Interviewer: What chemical problem does a nanobody face on Coenzyme PQQ synthesis protein D (PqqD) from Shimia?

Designer: The surface mixes oily side chains with polar and charged ones, so a binder must cover the former without stranding the latter away from water. All the structures and binding effects we discuss are computed, not measured.

Interviewer: The target sequence is: MKNVGYQNASLCWQAARECSVETNSKGAILTERACGTRHYLNATAAIVYLLCDKCHSTEDIAGFIAEQFSLENLPIDDVQGALDQLQAKGLIQRG

The starting nanobody is: QVQLVESGGGLVQAGGSLRLSCAASGFTFITIATHWYRQAPGKEREWVAAISSVYGRTHYADSVKGRFTISRDNAKNTVYLQMNSLKPEDTAVYYCNVKEFDRERLSLSYWGQGTQVTVSA

The two are predicted to dock like this:
């Protein structure tokens, strides 16, 4: 049985760096506050990044996207791929 | 257009309690999360707590864990921050931040104007 109201914070994603975020129809541009480095994200990566706010696990992100885009299945593989890229860039981390 | 109004701040002695409210007005898209931040004079803004729209998950900064509780009343479009066992170092302006999803803009972020909390020794 699931534990209601509990969540291990280490399962949630968060930003690893302070960035300003500019969104547009094609995705997002992140600008690191500390060094001014810019990162260009496609639409999928941008949505995933915006949900990395200390409150959402990989499954939470996939569930949100499936609901908002009326997907029949959870896009776990696509979401994990976006998370892997963001993590490799040092933009996100586990909580 | 979403408007956020914080309330419930004030002057309280150490050990006391306050409950902050962040009331949203206007219809919005899909709420992703509501966060509380605080900022003391001369310091950078500090994240305090968050509540997610997915399963109602809550998270807290280590400095407030066990003392603060965030909750949401969907019928009133209001998020609360119950602050117990207040300390002088909790003195700050407290801001709520609401993040909403819009398929065409991707994300919309809203900030309130803040409410002052002052904790005296």
């Amino acid at each position: 049985m699931k534990n209601v109201g509990y969540q291990n914070a280490s399962l949630c994603w968060q930003a690893a760096r302070e960035c300003s975020v500019e969104t547009n129809s094609k995705g997002a541009i992140l600008t690191e506050r500390a060094c001014g480095t810019r990162h260009y994200l496609n639409a999928t990566a941008a949505i995933v990044y915006l949900l990395c706010d200390k409150c959402h696990s990989t499954e939470d992100i996939a569930g949100f996207i499936a609901e908002q885009f009326s997907l029949e299945n959870l896009p776990i593989d696509d979401v994990q791929g976006a998370l892997d890229q963001l993590q490799a860039k040092g933009l996100i981390q586990r909580g | 257009q979403v408007q956020l109004v914080e309330s419930g701040g004030g002057l309280v002695q150490a050990g006391g309690s306050l409950r902050l409210s962040c009331a949203a007005s206007g219809f919005t898209f899909i709420t992703i999360a509501t966060h509380w931040y605080r900022q003391a004079p001369g310091k950078e803004r500090e994240w305090v707590a968050a509540i997610s729209s997915v399963y109602g998950r809550t998270h807290y900064a280590d400095s407030v864990k066990g003392r603060f509780t965030i909750s949401r009343d969907n019928a009133k479009n209001t998020v609360y921050l119950q602050m117990n066992s207040l300390k002088p170092e909790d003195t700050a302006v407290y801001y709520c931040n609401v993040k909403e999803f819009d398929r065409e803009r991707l994300s919309l972020s809203y900030w309130g104007q803040g409410t002052q909390v002052t904790v005296s020794a």

Numbering runs sequentially along each chain, not by an antibody scheme. Edits are to the binder, each compared with the template, the best design so far.

The first step is R57Y in CDR2. The starting design has no reliable pose, so R57 has no assignable partners. Would adopting this variant improve predicted binding?

Designer: No, it's a setback. Tyrosine trades a positive charge for an aromatic ring, and the pose stays uncertain.

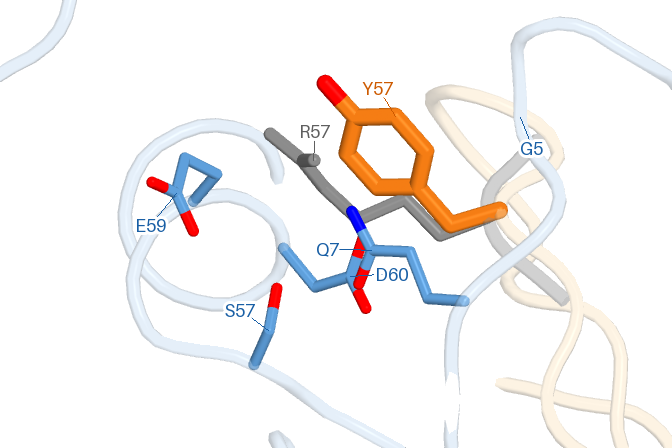
R57Y, with the old binder laid onto the new pose, near target Q7, S57, E59 and D60; close-ups show the old side chain gray, the new orange and target residues blue. Throughout, dashed lines are the polar contacts of just the one model drawn; the discussion ignores those that don't recur across predictions.

Interviewer: How does K99P, at an equally unplaced CDR3 lysine, affect predicted recognition?

Designer: Recognition suffers, and no dependable pose emerges. Proline removes the charge and restricts the backbone, and either could matter.

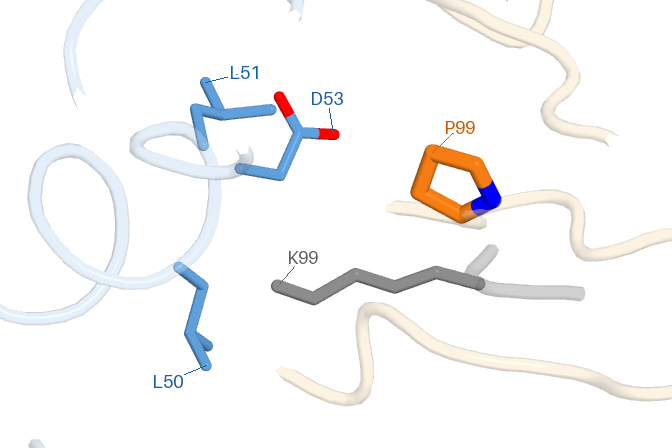
K99P beside target L50, L51 and D53.

Interviewer: True or false: Y55L, at a CDR2 tyrosine with no known partners, costs predicted binding.

Designer: True, binding is lost. Leucine lacks the ring and hydroxyl, but the placement is too uncertain to blame either loss.

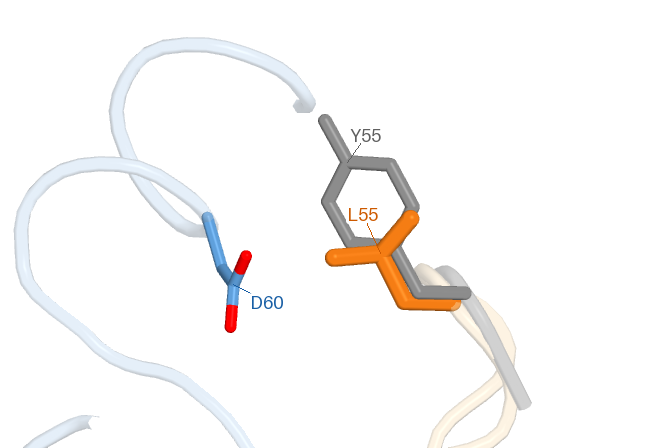
Y55L beside target D60.

Interviewer: CDR2's S52 has no settled contacts either. Is S52W predicted to enhance affinity, reduce it or be neutral?

Designer: Reduce it. The pose remains unresolved, though tryptophan may be too bulky for a serine's place.

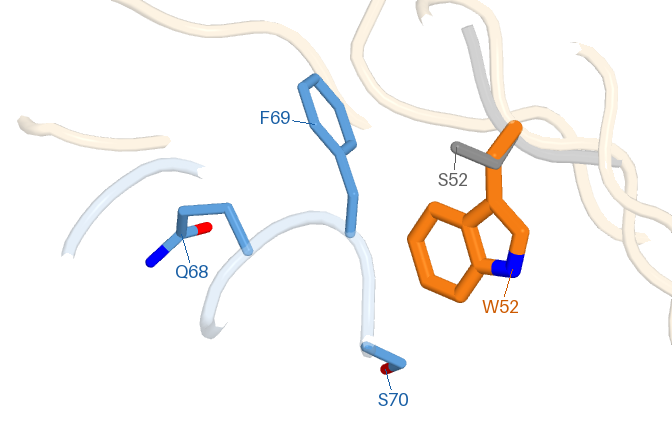
S52W, with the old binder laid onto the new pose, near target Q68, F69 and S70.

Interviewer: Sort F101N, at a CDR3 ring with undetermined contacts: stronger predicted binder, weaker or no change?

Designer: Weaker, again without a trustworthy pose. A small polar amide offers much less oily surface, which may be the cost.

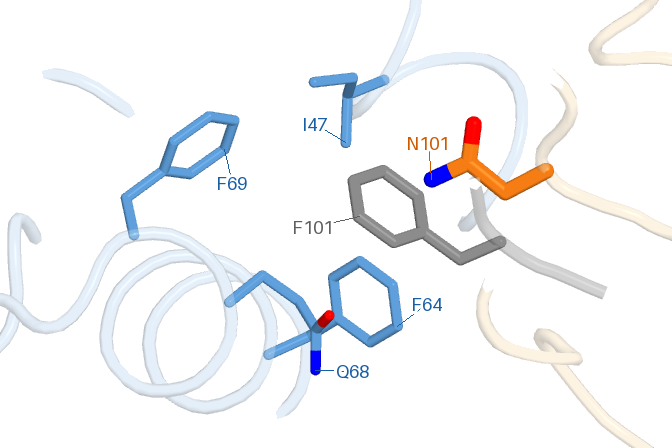
F101N beside target I47, F64, Q68 and F69.

Interviewer: Back at the unplaced S52, would S52F improve on the template in the predictions?

Designer: No, another setback, with no clear docking. Both large aromatics do worse than serine, hinting at limited room.

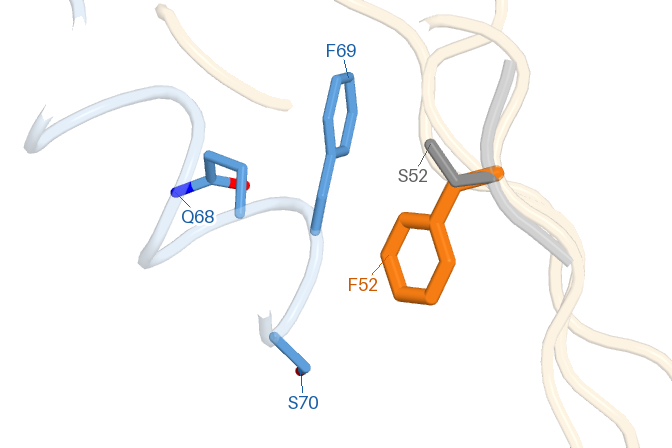
S52F, with the old binder laid onto the new pose, near target Q68, F69 and S70.

Interviewer: F101's partners are still unknown. What does F101T do to modelled recognition?

Designer: It suffers, and the pose stays doubtful. Threonine's methyl group is probably a poor substitute for a whole ring.

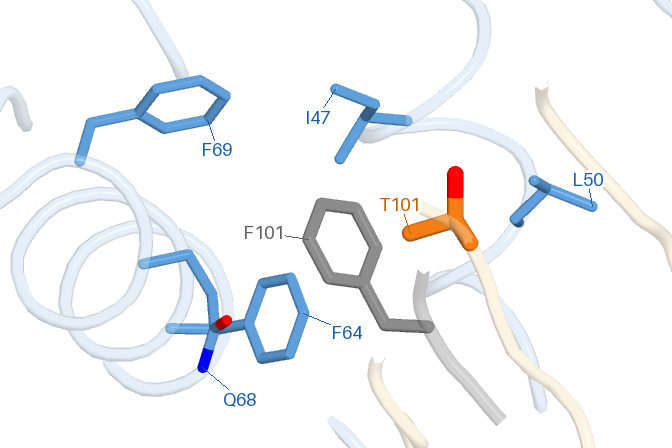
F101T beside target I47, L50, F64, Q68 and F69.

Interviewer: True or false: L106G, at a CDR3 leucine with no established contacts, costs predicted binding.

Designer: True. Glycine deletes the side chain and loosens the loop, but without a credible pose I can't separate those effects.

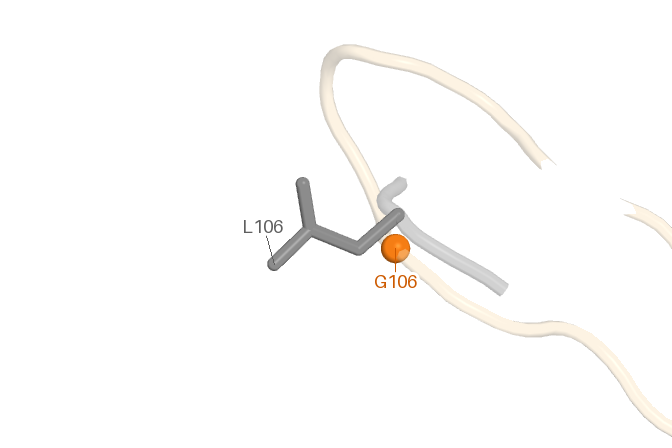
L106G, with the old binder laid onto the new pose and no target residue close enough to draw.

Interviewer: Classify F101P, at that same unplaced phenylalanine, by predicted affinity.

Designer: Affinity-reducing, with placement still unclear. Asparagine, threonine and proline all fall short, suggesting that a large hydrophobic side chain matters here.

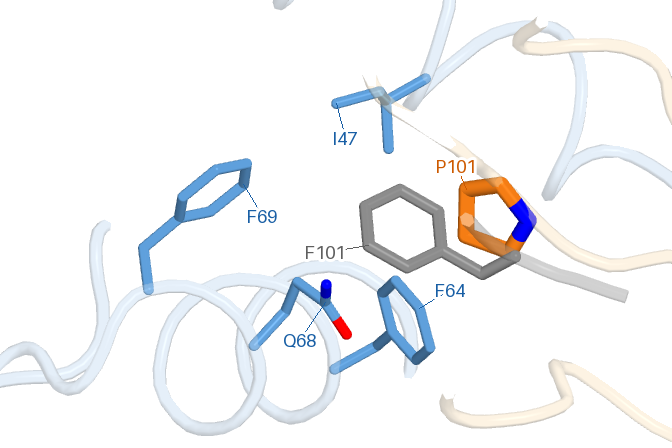
F101P beside target I47, F64, Q68 and F69.

Interviewer: I30 in CDR1 also has no defined partners. Does I30T make a stronger predicted binder, a weaker one or neither?

Designer: A stronger one, and I30T enters the template. There is now a credible pose, with T30 resting against target F64 and Q68 and hydrogen bonding to Q68. Threonine keeps isoleucine's branched shape but adds a hydroxyl, which plausibly suits a spot where a ring meets an amide.

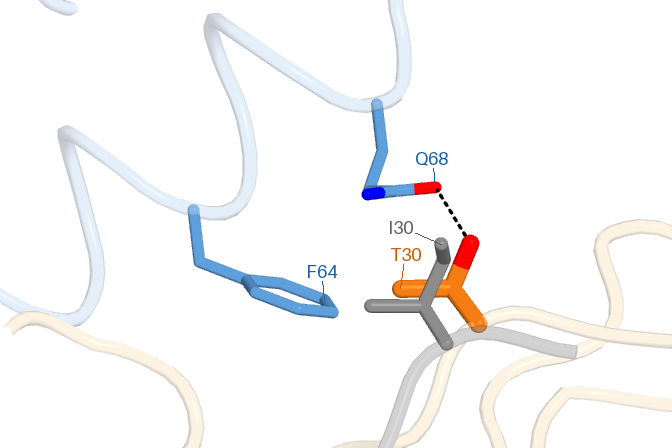
I30T beside target F64 and Q68.

Interviewer: In this template, K99 makes no consistent contact with the target. Would adopting K99R improve predicted binding?

Designer: Yes, a large improvement, and it carries forward. R99 forms a salt bridge with target D53 and a hydrogen bond to the backbone of target L50. Arginine's longer reach and multiple hydrogen-bond donors probably let it engage both.

CDR2 adjusts too. Binder Y55 gains packing against target H56 and D60 and a hydrogen bond to D60's backbone, while binder V54 leaves D60.

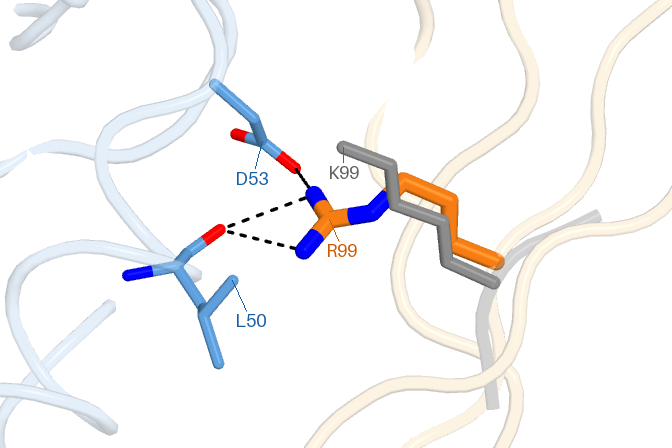
K99R beside target L50 and D53.

Interviewer: I32 in CDR1 lies against target L51 and F64. How does I32V affect predicted recognition?

Designer: It suffers badly. Valine, one carbon smaller, keeps F64 but loses L51. Binder T30 loses its hydrogen bond to Q68, and binder Y55 loses its H56 packing and D60 backbone bond. Binder V54 picks up target H56 and D60, and binder H59 meets target C55, without compensating. I infer that underfilling this spot shifts the neighboring loops.

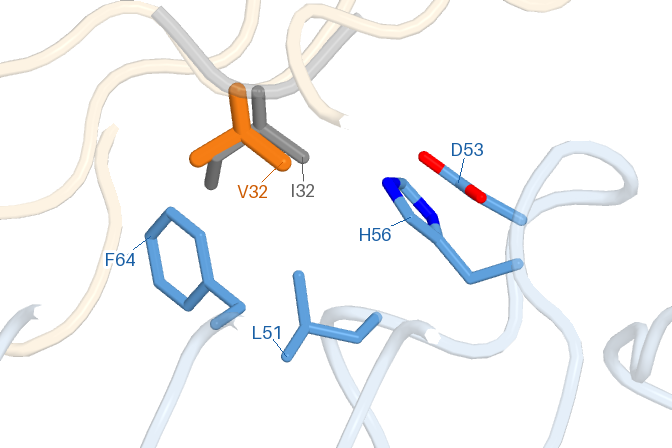
I32V beside target L51, D53, H56 and F64.

Interviewer: Binder R57 now touches target N8, C12 and C55, hydrogen bonds to N8 and forms a salt bridge with D60. True or false: R57K costs predicted binding.

Designer: True, and heavily. Lysine touches D60 and keeps the salt bridge, but loses the other three partners. Binder Y55 also lets go of H56 and D60 as V54 moves onto D60. Charge alone seems insufficient without arginine's broad, flat tip.

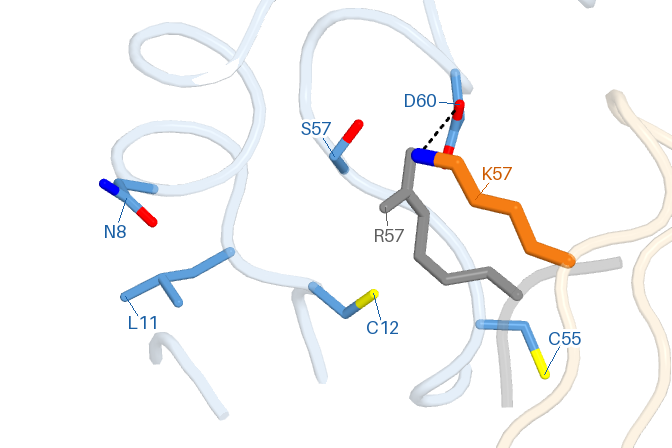
R57K beside target N8, C12, C55, S57 and D60.

Interviewer: R103 in CDR3 leans on target F69 and hydrogen bonds to the backbone of Q68. How would you classify R103Y by predicted affinity?

Designer: Strongly affinity-reducing. Tyrosine keeps both interactions, so the local contacts don't explain it. Farther away, binder A50 loses target C55, and binder Y55 loses its H56 packing and D60 backbone bond, while binder V54 and H59 gain the same contacts as with I32V. The binder may be seated differently.

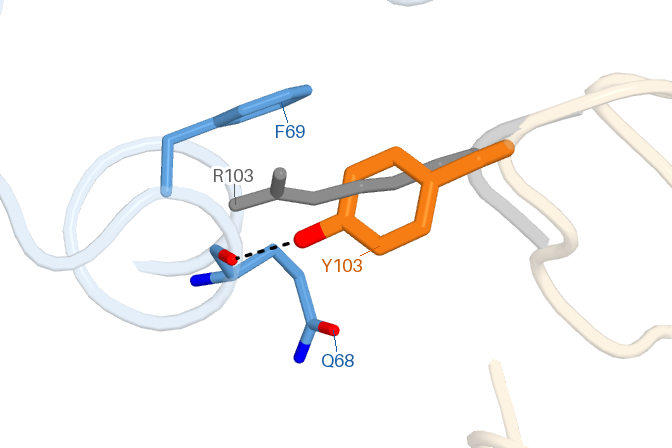
R103Y beside target Q68 and F69.

Interviewer: A33 in CDR1 only grazes target D53, C55 and H56. Sort A33S: stronger predicted binder, weaker or unchanged?

Designer: Stronger, so it joins the template. S33 hydrogen bonds to D53. A hydroxyl probably gives that carboxylate a partner while adding very little bulk.

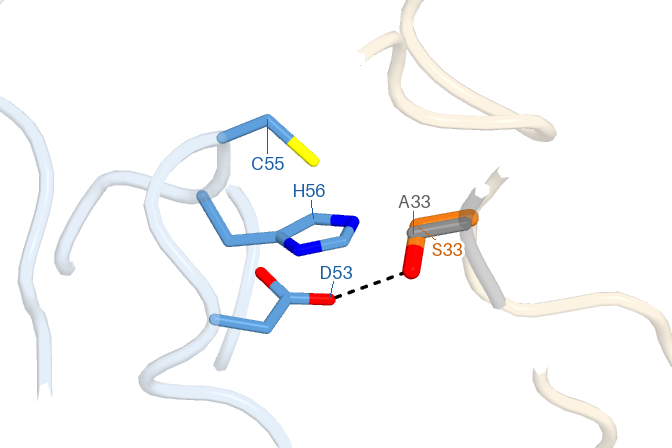
A33S beside target D53, C55 and H56.

Interviewer: I32 still sits against target L51 and F64. Would I32L improve on the template in the predictions?

Designer: No, it's a setback. Leucine touches both residues too, so the contacts leave the loss unexplained. Taken with valine, it suggests that both isoleucine's size and its branching matter.

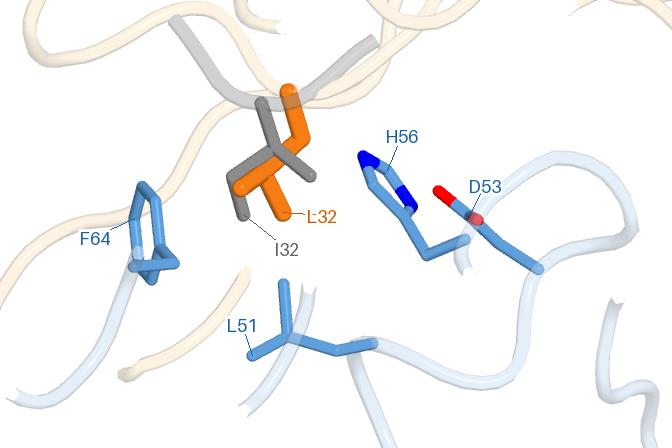
I32L beside target L51, D53, H56 and F64.

Interviewer: In the current template, R99 only brushes target L50 and D53. What does R99Y do to modelled recognition?

Designer: Recognition suffers. Tyrosine packs against D53 but brings no positive charge. Arginine may help near that acid even without close contact, although lysine's poorer showing implies that reach or shape counts too.

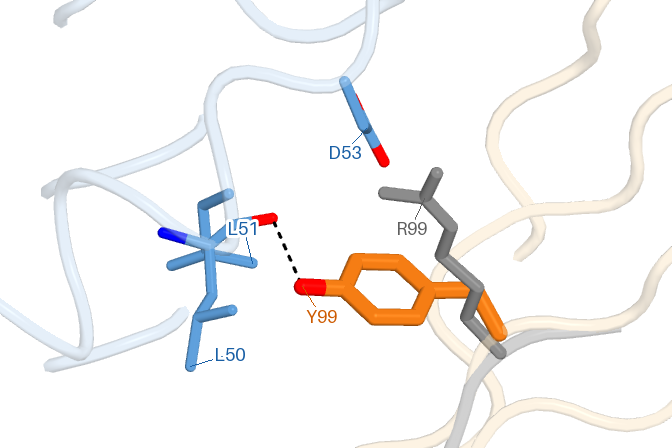
R99Y beside target L50, L51 and D53.

Interviewer: Binder R57 currently packs against target C12 and C55, hydrogen bonds to target S57 and keeps its D60 salt bridge. True or false: R57H costs predicted binding.

Designer: True, a great deal. Histidine touches target Q7 and hydrogen bonds to D60, but the salt bridge and the other contacts go. It is shorter and mostly uncharged. With tyrosine and lysine also worse, this position seems to need arginine's charge and shape together.

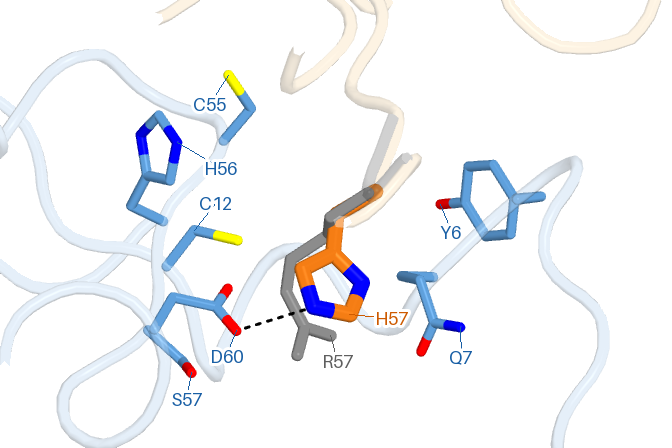
R57H beside target Q7, C12, C55, S57 and D60.

Interviewer: Binder L106 nestles among target T23, N24, G27, I47 and L50. Classify L106V by predicted affinity.

Designer: Sharply affinity-reducing. Valine makes only a glancing contact with T23. It is probably too short to fill this pocket, which also fits the earlier loss with glycine.

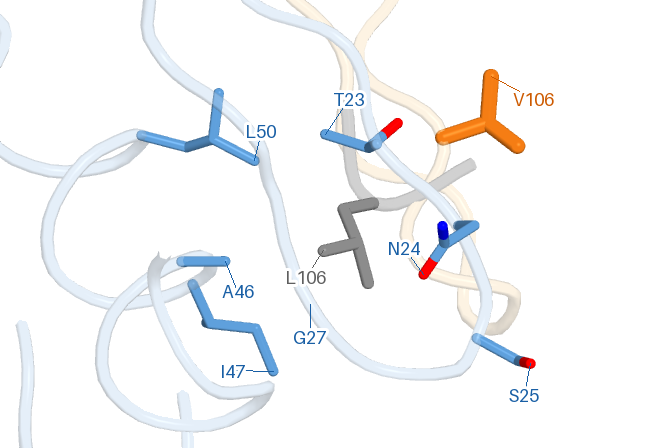
L106V beside target T23, N24, G27, I47 and L50.

Interviewer: Which design comes out best overall?

Designer: I30T+A33S+K99R. It is predicted to bind far better than the start, with a confidently modelled interface. Its sequence is: QVQLVESGGGLVQAGGSLRLSCAASGFTFTTISTHWYRQAPGKEREWVAAISSVYGRTHYADSVKGRFTISRDNAKNTVYLQMNSLKPEDTAVYYCNVREFDRERLSLSYWGQGTQVTVSA

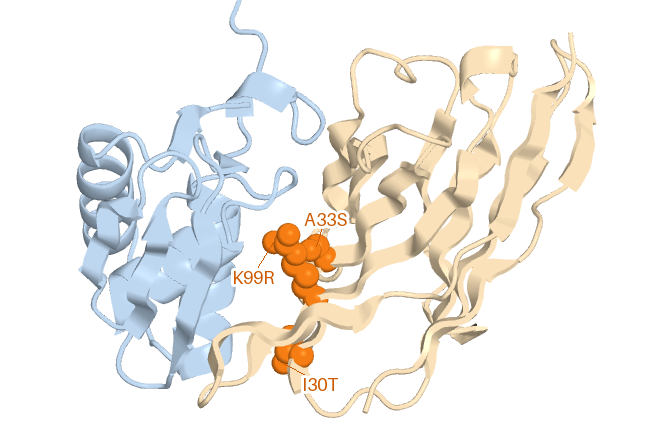
The whole final complex, with the target pale blue, the binder pale orange and the side chains that differ from the start as orange spheres.

Interviewer: So what does this target want from a binder?

Designer: The predictions favor well-fitted hydrophobic side chains over the target's helices. Binder I32 covers L51 and F64, binder F101 covers I47, F64, Q68 and F69, and binder L106 fills the pocket between T23 and L50. Next to it, the backbones of binder E104 and R105 hydrogen bond to target S25 and T23, though no edit tests them.

Around that core, they favor small hydroxyls at binder 30 and 33, for target Q68 and D53. They favor arginine at binder 57, 99 and 103, near target D60, D53 and F69 respectively. In CDR2, the small S52 fits against target C55 and H56, and Y55 packs on H56 and D60 while hydrogen bonding to the target's backbone.

They disfavor shrinking the hydrophobic anchors, putting large rings at binder 52 and replacing Y55 or those arginines. Even isoleucine to leucine or arginine to lysine costs predicted binding here, so similar chemistry is no guarantee of a similar fit.